The target is a DUF732 domain-containing protein from Mycobacteriaceae.

Target sequence: MTRTRRTVAVAMVAAGLSVFGSAAYAHADTTPDEKFTAAVTALGIPLAPNTDVPAVGHRVCDMLTAALKANAVNPVPAVRGVVTTLENTGMKREQAGGLVKASVAVYCPQHGRFVGR

Starting minibinder sequence: SEPERIIREMRRDLEEFRREMERLIREIEDVGGAREFVRRALRSVMRQAREYIREVREAGLSPDEVRLKRRQQRKTFRAVRDFVKTAFMPQ

All structures and outcomes described here are computed, and none is measured experimentally.

## Candidate 1: F to V at position 88

In the starting design, which serves as the template, F88 on binder helix 3 rests against target I45, P46 and L47. The valine variant is predicted to show far weaker binding than the template. It has no reliable placement on the target and is dropped. Valine is probably too short to cover the hydrophobic patch reached by the ring.

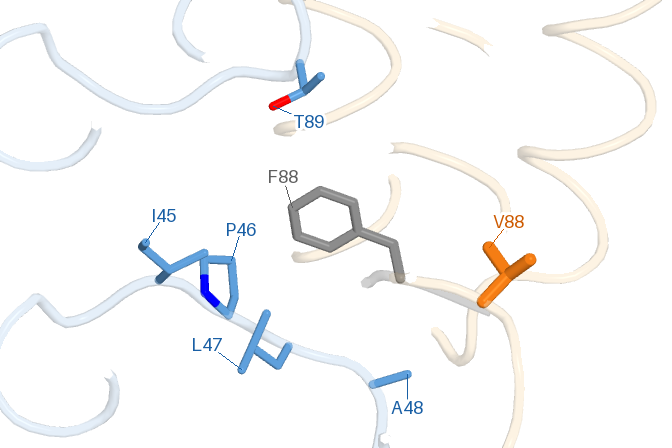
F to V at position 88, overlaid on the template pose near target I45, P46 and L47, with the old side chain gray, the new one orange and target residues blue. The close-ups each come from a single predicted structure, whose polar contacts are dashed; the text goes by what most predictions agree on, which may be fewer bonds.

## Candidate 2: E to N at position 29

E29 lies in a binder loop and only grazes target P49. The computed verdict on asparagine is reduced binding, so glutamate stays. The edit shortens the side chain and removes a negative charge, but the variant cannot be positioned with confidence, and the marginal original contact does not explain the loss.

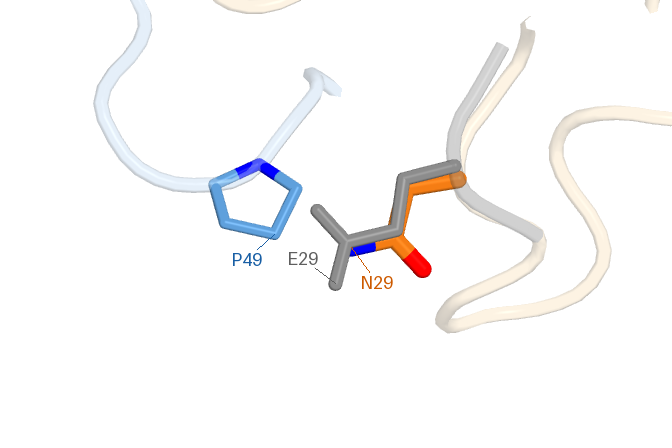
E to N at position 29, beside target P49.

## Candidate 3: T to V at position 76

T76, on binder helix 3, makes no consistent contact with the target. Versus the template, the valine variant is predicted to be the weaker binder and is not kept. V76 likewise fails to engage the target. Swapping a hydroxyl for a methyl group thus adds no interface packing in this pose, though the contacts leave the decline unexplained.

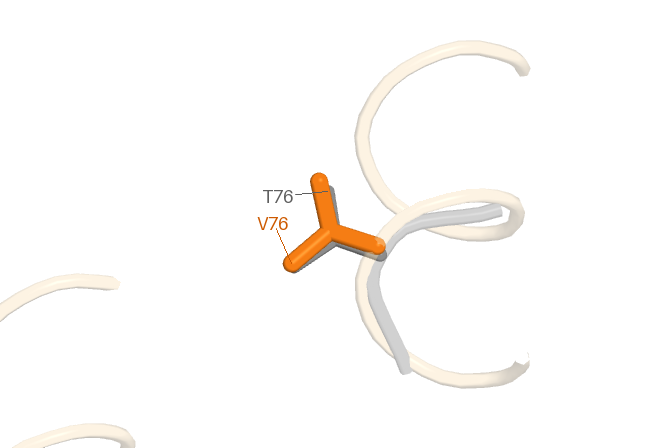
T to V at position 76, with no target residue near enough to draw.

## Candidate 4: A to M at position 41

A41, on binder helix 2, sits against target T89. Here methionine sharply lowers predicted binding, and alanine is retained. No dependable bound arrangement emerges. A plausible reason is that the helix lies too close to the target to accommodate a long side chain in place of a methyl group.

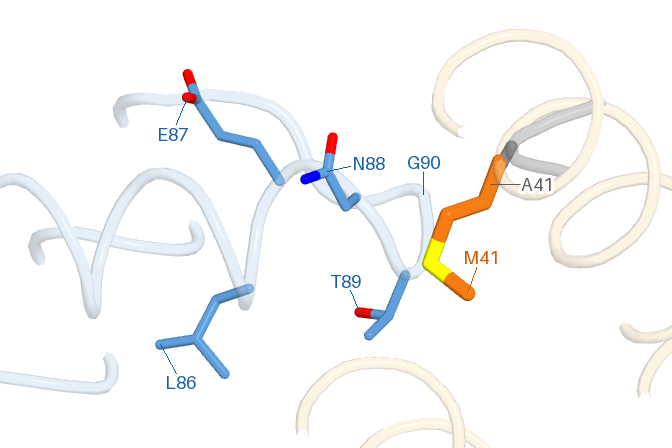
A to M at position 41, overlaid on the template pose near target L86 to G90.

## Candidate 5: V to I at position 38

V38, also on binder helix 2, makes glancing contact with target T89. The modelled affinity with isoleucine trails that of the template by a wide margin, and the edit is dropped. The variant's placement is uncertain. The extra carbon might crowd the interface or the binder's own helices, but so light a contact hardly accounts for so large an effect.

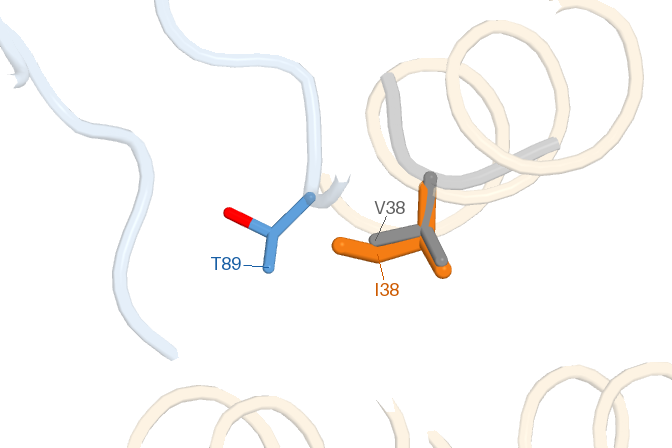
V to I at position 38, beside target T89.

## Candidate 6: V to L at position 45

V45, on binder helix 2, leans on target N88. The leucine variant is expected to bind the target less tightly than the template, so valine stays. L45 still meets target N88, and the contacts offer no clear cause. The longer, differently branched side chain may simply fit less comfortably.

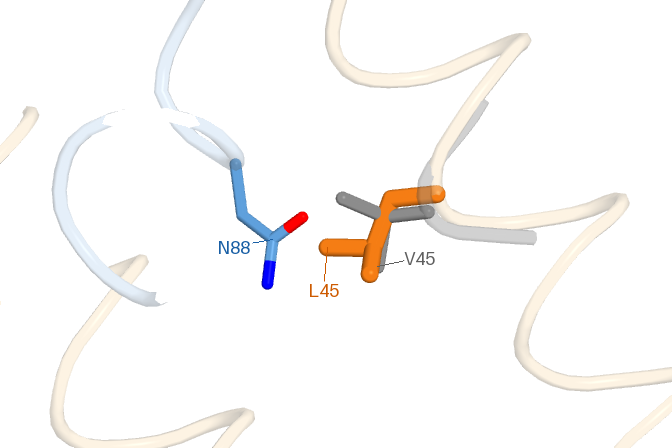
V to L at position 45, beside target N88.

## Candidate 7: T to N at position 86

T86, near the end of binder helix 3, nestles against A55 and V56 on a target helix. The asparagine variant is predicted to show much weaker binding than the template. It yields no trustworthy complex and is set aside. Threonine's methyl group probably suits these nonpolar neighbours better than a polar amide does.

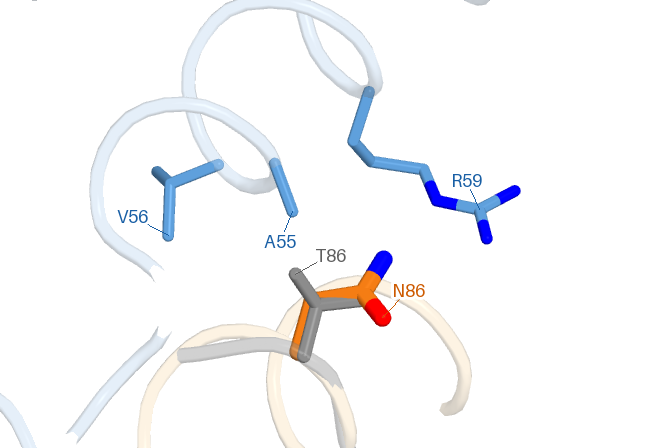
T to N at position 86, overlaid on the template pose near target A55, V56 and R59.

## Candidate 8: A to K at position 87

The backbone of A87, on binder helix 3, forms hydrogen bonds with the backbone of target A48 and with target T51. The computed verdict on lysine is greatly reduced binding, and the template is unchanged. No bound pose can be assigned reliably. Although lysine has the same backbone groups, its long, charged side chain may prevent the close approach these bonds require.

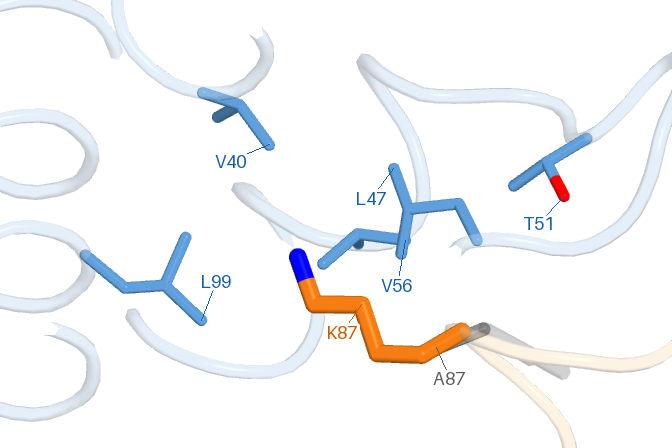
A to K at position 87, overlaid on the template pose near target L47, T51 and V56.

## Candidate 9: V to P at position 31

V31, in a binder loop, lies against target P49. Versus the template, the proline variant is modelled as the weaker binder and is not adopted. P31 has no lasting contact with the target. Proline restricts the backbone and may reshape the loop, drawing it away from target P49.

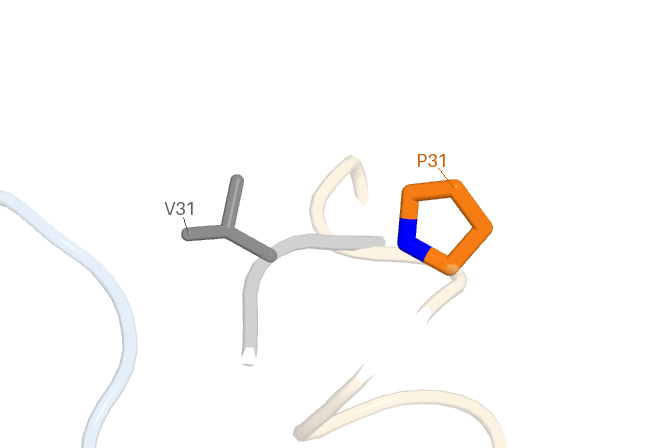
V to P at position 31, with the old binder overlaid on the new pose and no target residue near enough to draw.

## Candidate 10: F to R at position 37

F37, on binder helix 2, contacts target P46, G90 and M91. Here arginine greatly raises predicted binding, and the variant becomes the template.

R37 lies along target T89 and forms a hydrogen bond to its backbone. The binder also shifts: its R40 and A41 now meet target N88, and its Y52 reaches target A70. Binder V31, A41 and V45 lose their respective contacts with target P49, T89 and N88. Target T89 ends a helix, where free backbone carbonyls generally suit a positively charged hydrogen-bond donor. The gain probably reflects both this pairing and the rearranged interface.

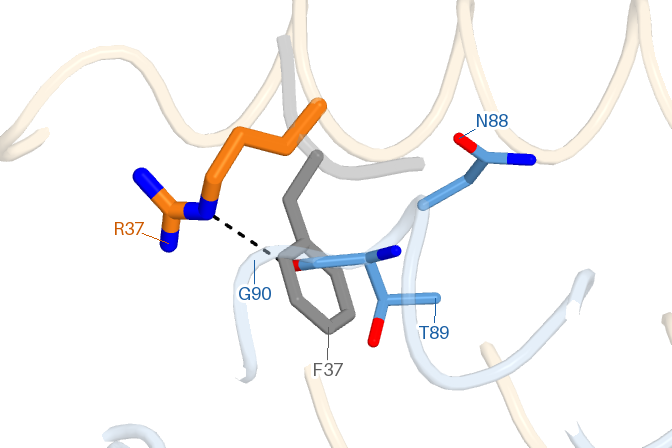
F to R at position 37, with the old binder overlaid on the new pose near target N88, T89 and G90.

## Candidate 11: K to E at position 75

K75, on binder helix 3, holds its positive charge close to that of target K69. The predicted affinity conferred by glutamate exceeds that of the template, and the edit is carried forward with R37. E75 forms a salt bridge with target K69. Reversing the charge likely helps by turning a repulsion into an attraction.

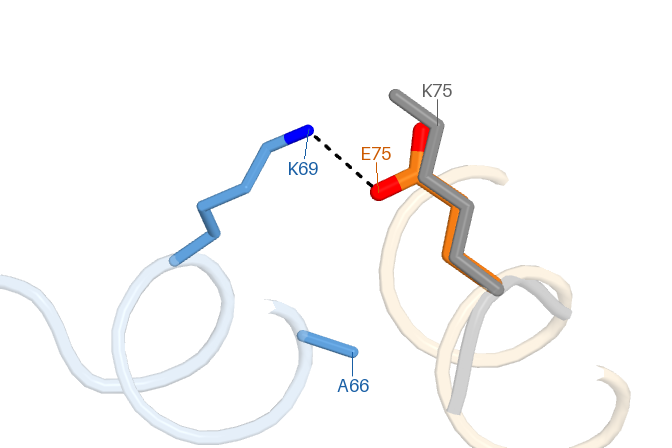
K to E at position 75, beside target A66 and K69.

## Candidate 12: F to D at position 83

In the current template, F83 on binder helix 3 sits among target R59, V60, M63 and L86. The aspartate variant is expected to bind the target far less tightly than the template and is discarded. It has no well-defined bound position. A short carboxylate presumably cannot fill this largely hydrophobic pocket and is costly to bury, even near target R59.

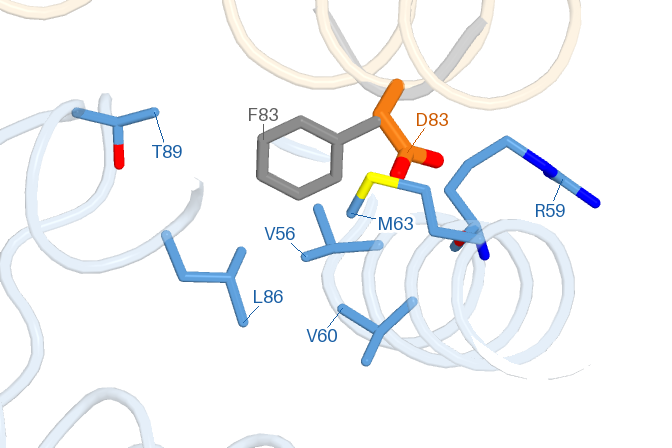
F to D at position 83, overlaid on the template pose near target R59, V60, M63 and L86.

## Candidate 13: Q to G at position 91

Q91, the binder's C-terminal residue, has no persistent partner on the target. The glycine variant is predicted to show binding on par with the template, which is kept. G91 has no regular partner either, and neighbouring binder P90 loses its contact with target N50. The tip of the chain appears to contribute little.

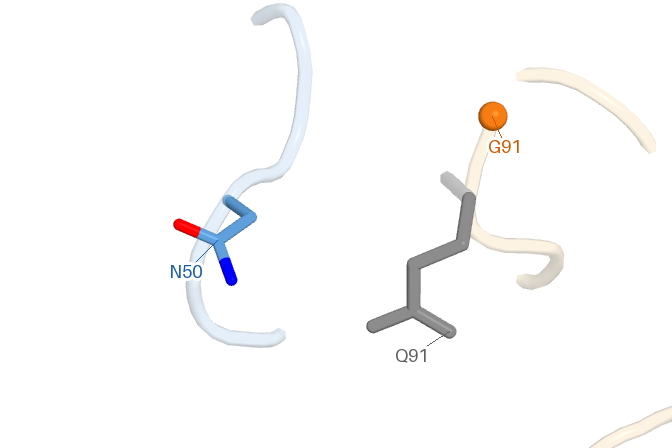
Q to G at position 91, near target N50.

## Candidate 14: Q to Y at position 48

Q48, on binder helix 2, touches target G81 and forms a hydrogen bond with target T85. The computed verdict on tyrosine is essentially unchanged binding, so glutamine stays. Y48 only brushes target G81 and T84, the hydrogen bond disappears, and binder V45 parts from target T85. These interactions seem to be minor contributors.

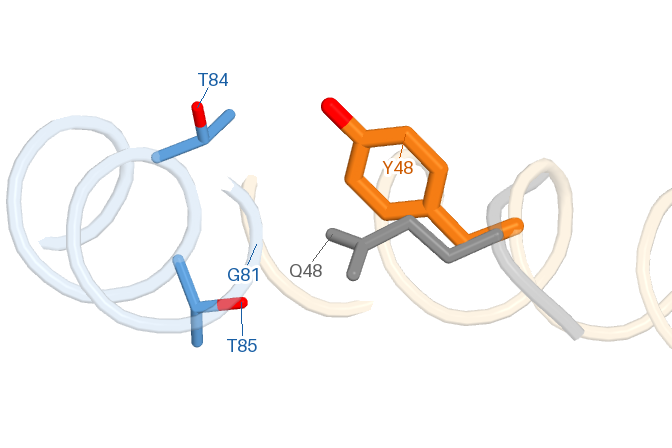
Q to Y at position 48, beside target G81, T84 and T85.

## Candidate 15: F to E at position 83

Glutamate replaces the binder's F83 ring, which lies between target R59, V60, M63 and L86. Versus the template, this variant is predicted to be the much weaker binder, and phenylalanine is retained. As with aspartate, no credible pose results. An extra methylene does not rescue the acid, suggesting that the pocket needs nonpolar bulk more than a countercharge for target R59.

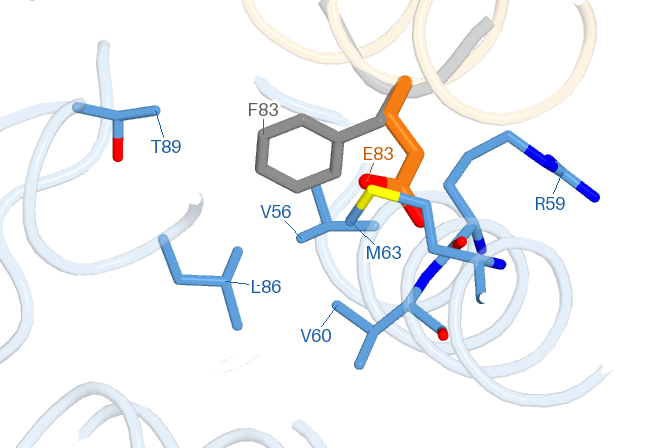
F to E at position 83, overlaid on the template pose near target R59, V60, M63 and L86.

## Candidate 16: T to V at position 76

In the template carrying R37 and E75, binder T76 lightly touches target A66 and A67. Here valine raises predicted binding and joins the template. V76 settles against target A66, while binder P90 loses contact with target N50.

The same edit is unfavourable in candidate 3, where this position has no partner. The shifted pose probably explains the difference: the side chain now faces a small nonpolar surface, where a methyl group serves better than a hydroxyl.

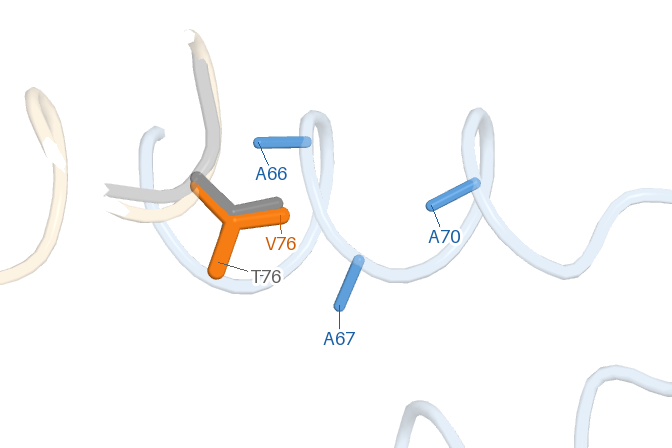
T to V at position 76, beside target A66, A67 and A70.

## Candidate 17: V to F at position 80

V80, on binder helix 3, presses against target M63. The modelled affinity with phenylalanine roughly equals that of the template, and valine is kept. F80 contacts target T85 instead, and binder S44 loses its hydrogen bond to target N88. The larger side chain seems to trade interactions without a net gain.

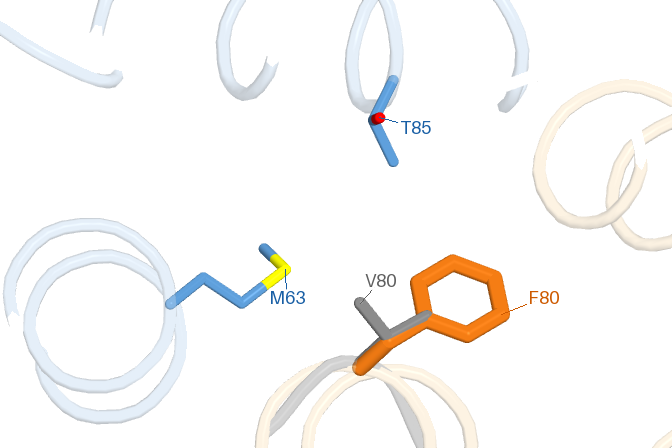
V to F at position 80, beside target M63 and T85.

## Candidate 18: Q to R at position 48

In the current template, binder Q48 rests on target G81. The arginine variant is expected to bind the target about as well as the template and is not adopted. R48 finds no stable partner, and binder V45 loses contact with target T85. Together with the tyrosine result, this suggests that position 48 is peripheral.

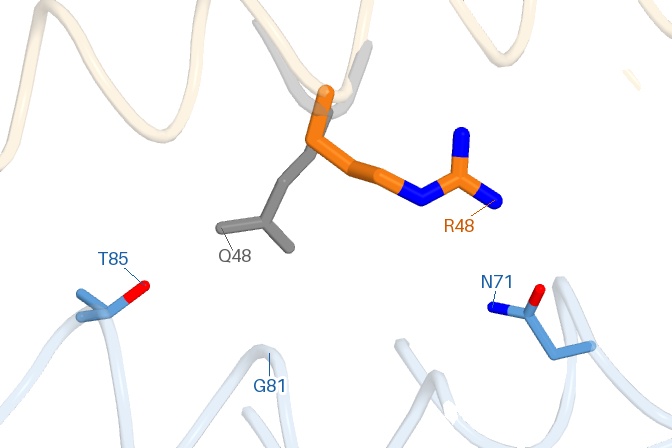
Q to R at position 48, near target N71, G81 and T85.

## Final design and target preferences

The best design is candidate 16, which combines F to R at position 37, K to E at position 75 and T to V at position 76. It is predicted to bind far better than the starting design, and its interface is modelled with confidence.

Final sequence: SEPERIIREMRRDLEEFRREMERLIREIEDVGGARERVRRALRSVMRQAREYIREVREAGLSPDEVRLKRRQQREVFRAVRDFVKTAFMPQ

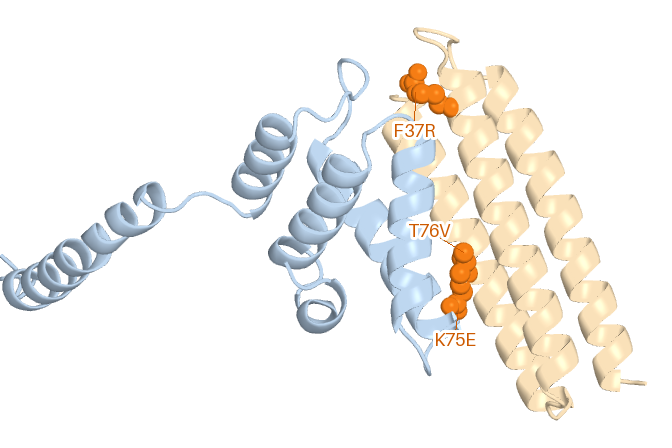
The final complex, with the target pale blue, the binder pale orange and the side chains that differ from the start as orange spheres.

The predictions favour a binder that lays two helices across the target, with a nonpolar centre and matched polar groups at the edges. On binder helix 3, they favour a large hydrophobic side chain at position 83, facing target R59, V60, M63 and L86. They also favour a compact nonpolar residue at 76 against target A66, and an acid at 75 opposite target K69. On binder helix 2, they favour arginine at 37 to engage the backbone of target T89, with binder R40, A41 and S44 gathered around target N88. Binder positions 48, 80 and 91 tolerate the replacements tried, without benefit.

The predictions disfavour acids at binder position 83 and a positive charge facing target K69. In the starting pose, they strongly prefer alanine to the long side chains tried at binder positions 41 and 87, valine to isoleucine at 38, threonine to asparagine at 86, and phenylalanine to valine at 88. Less strongly, they disfavour asparagine at 29, proline at 31 and leucine at 45. These starting-pose preferences are untested in the final pose, and as position 76 shows, the favoured side chain can change when the binder shifts.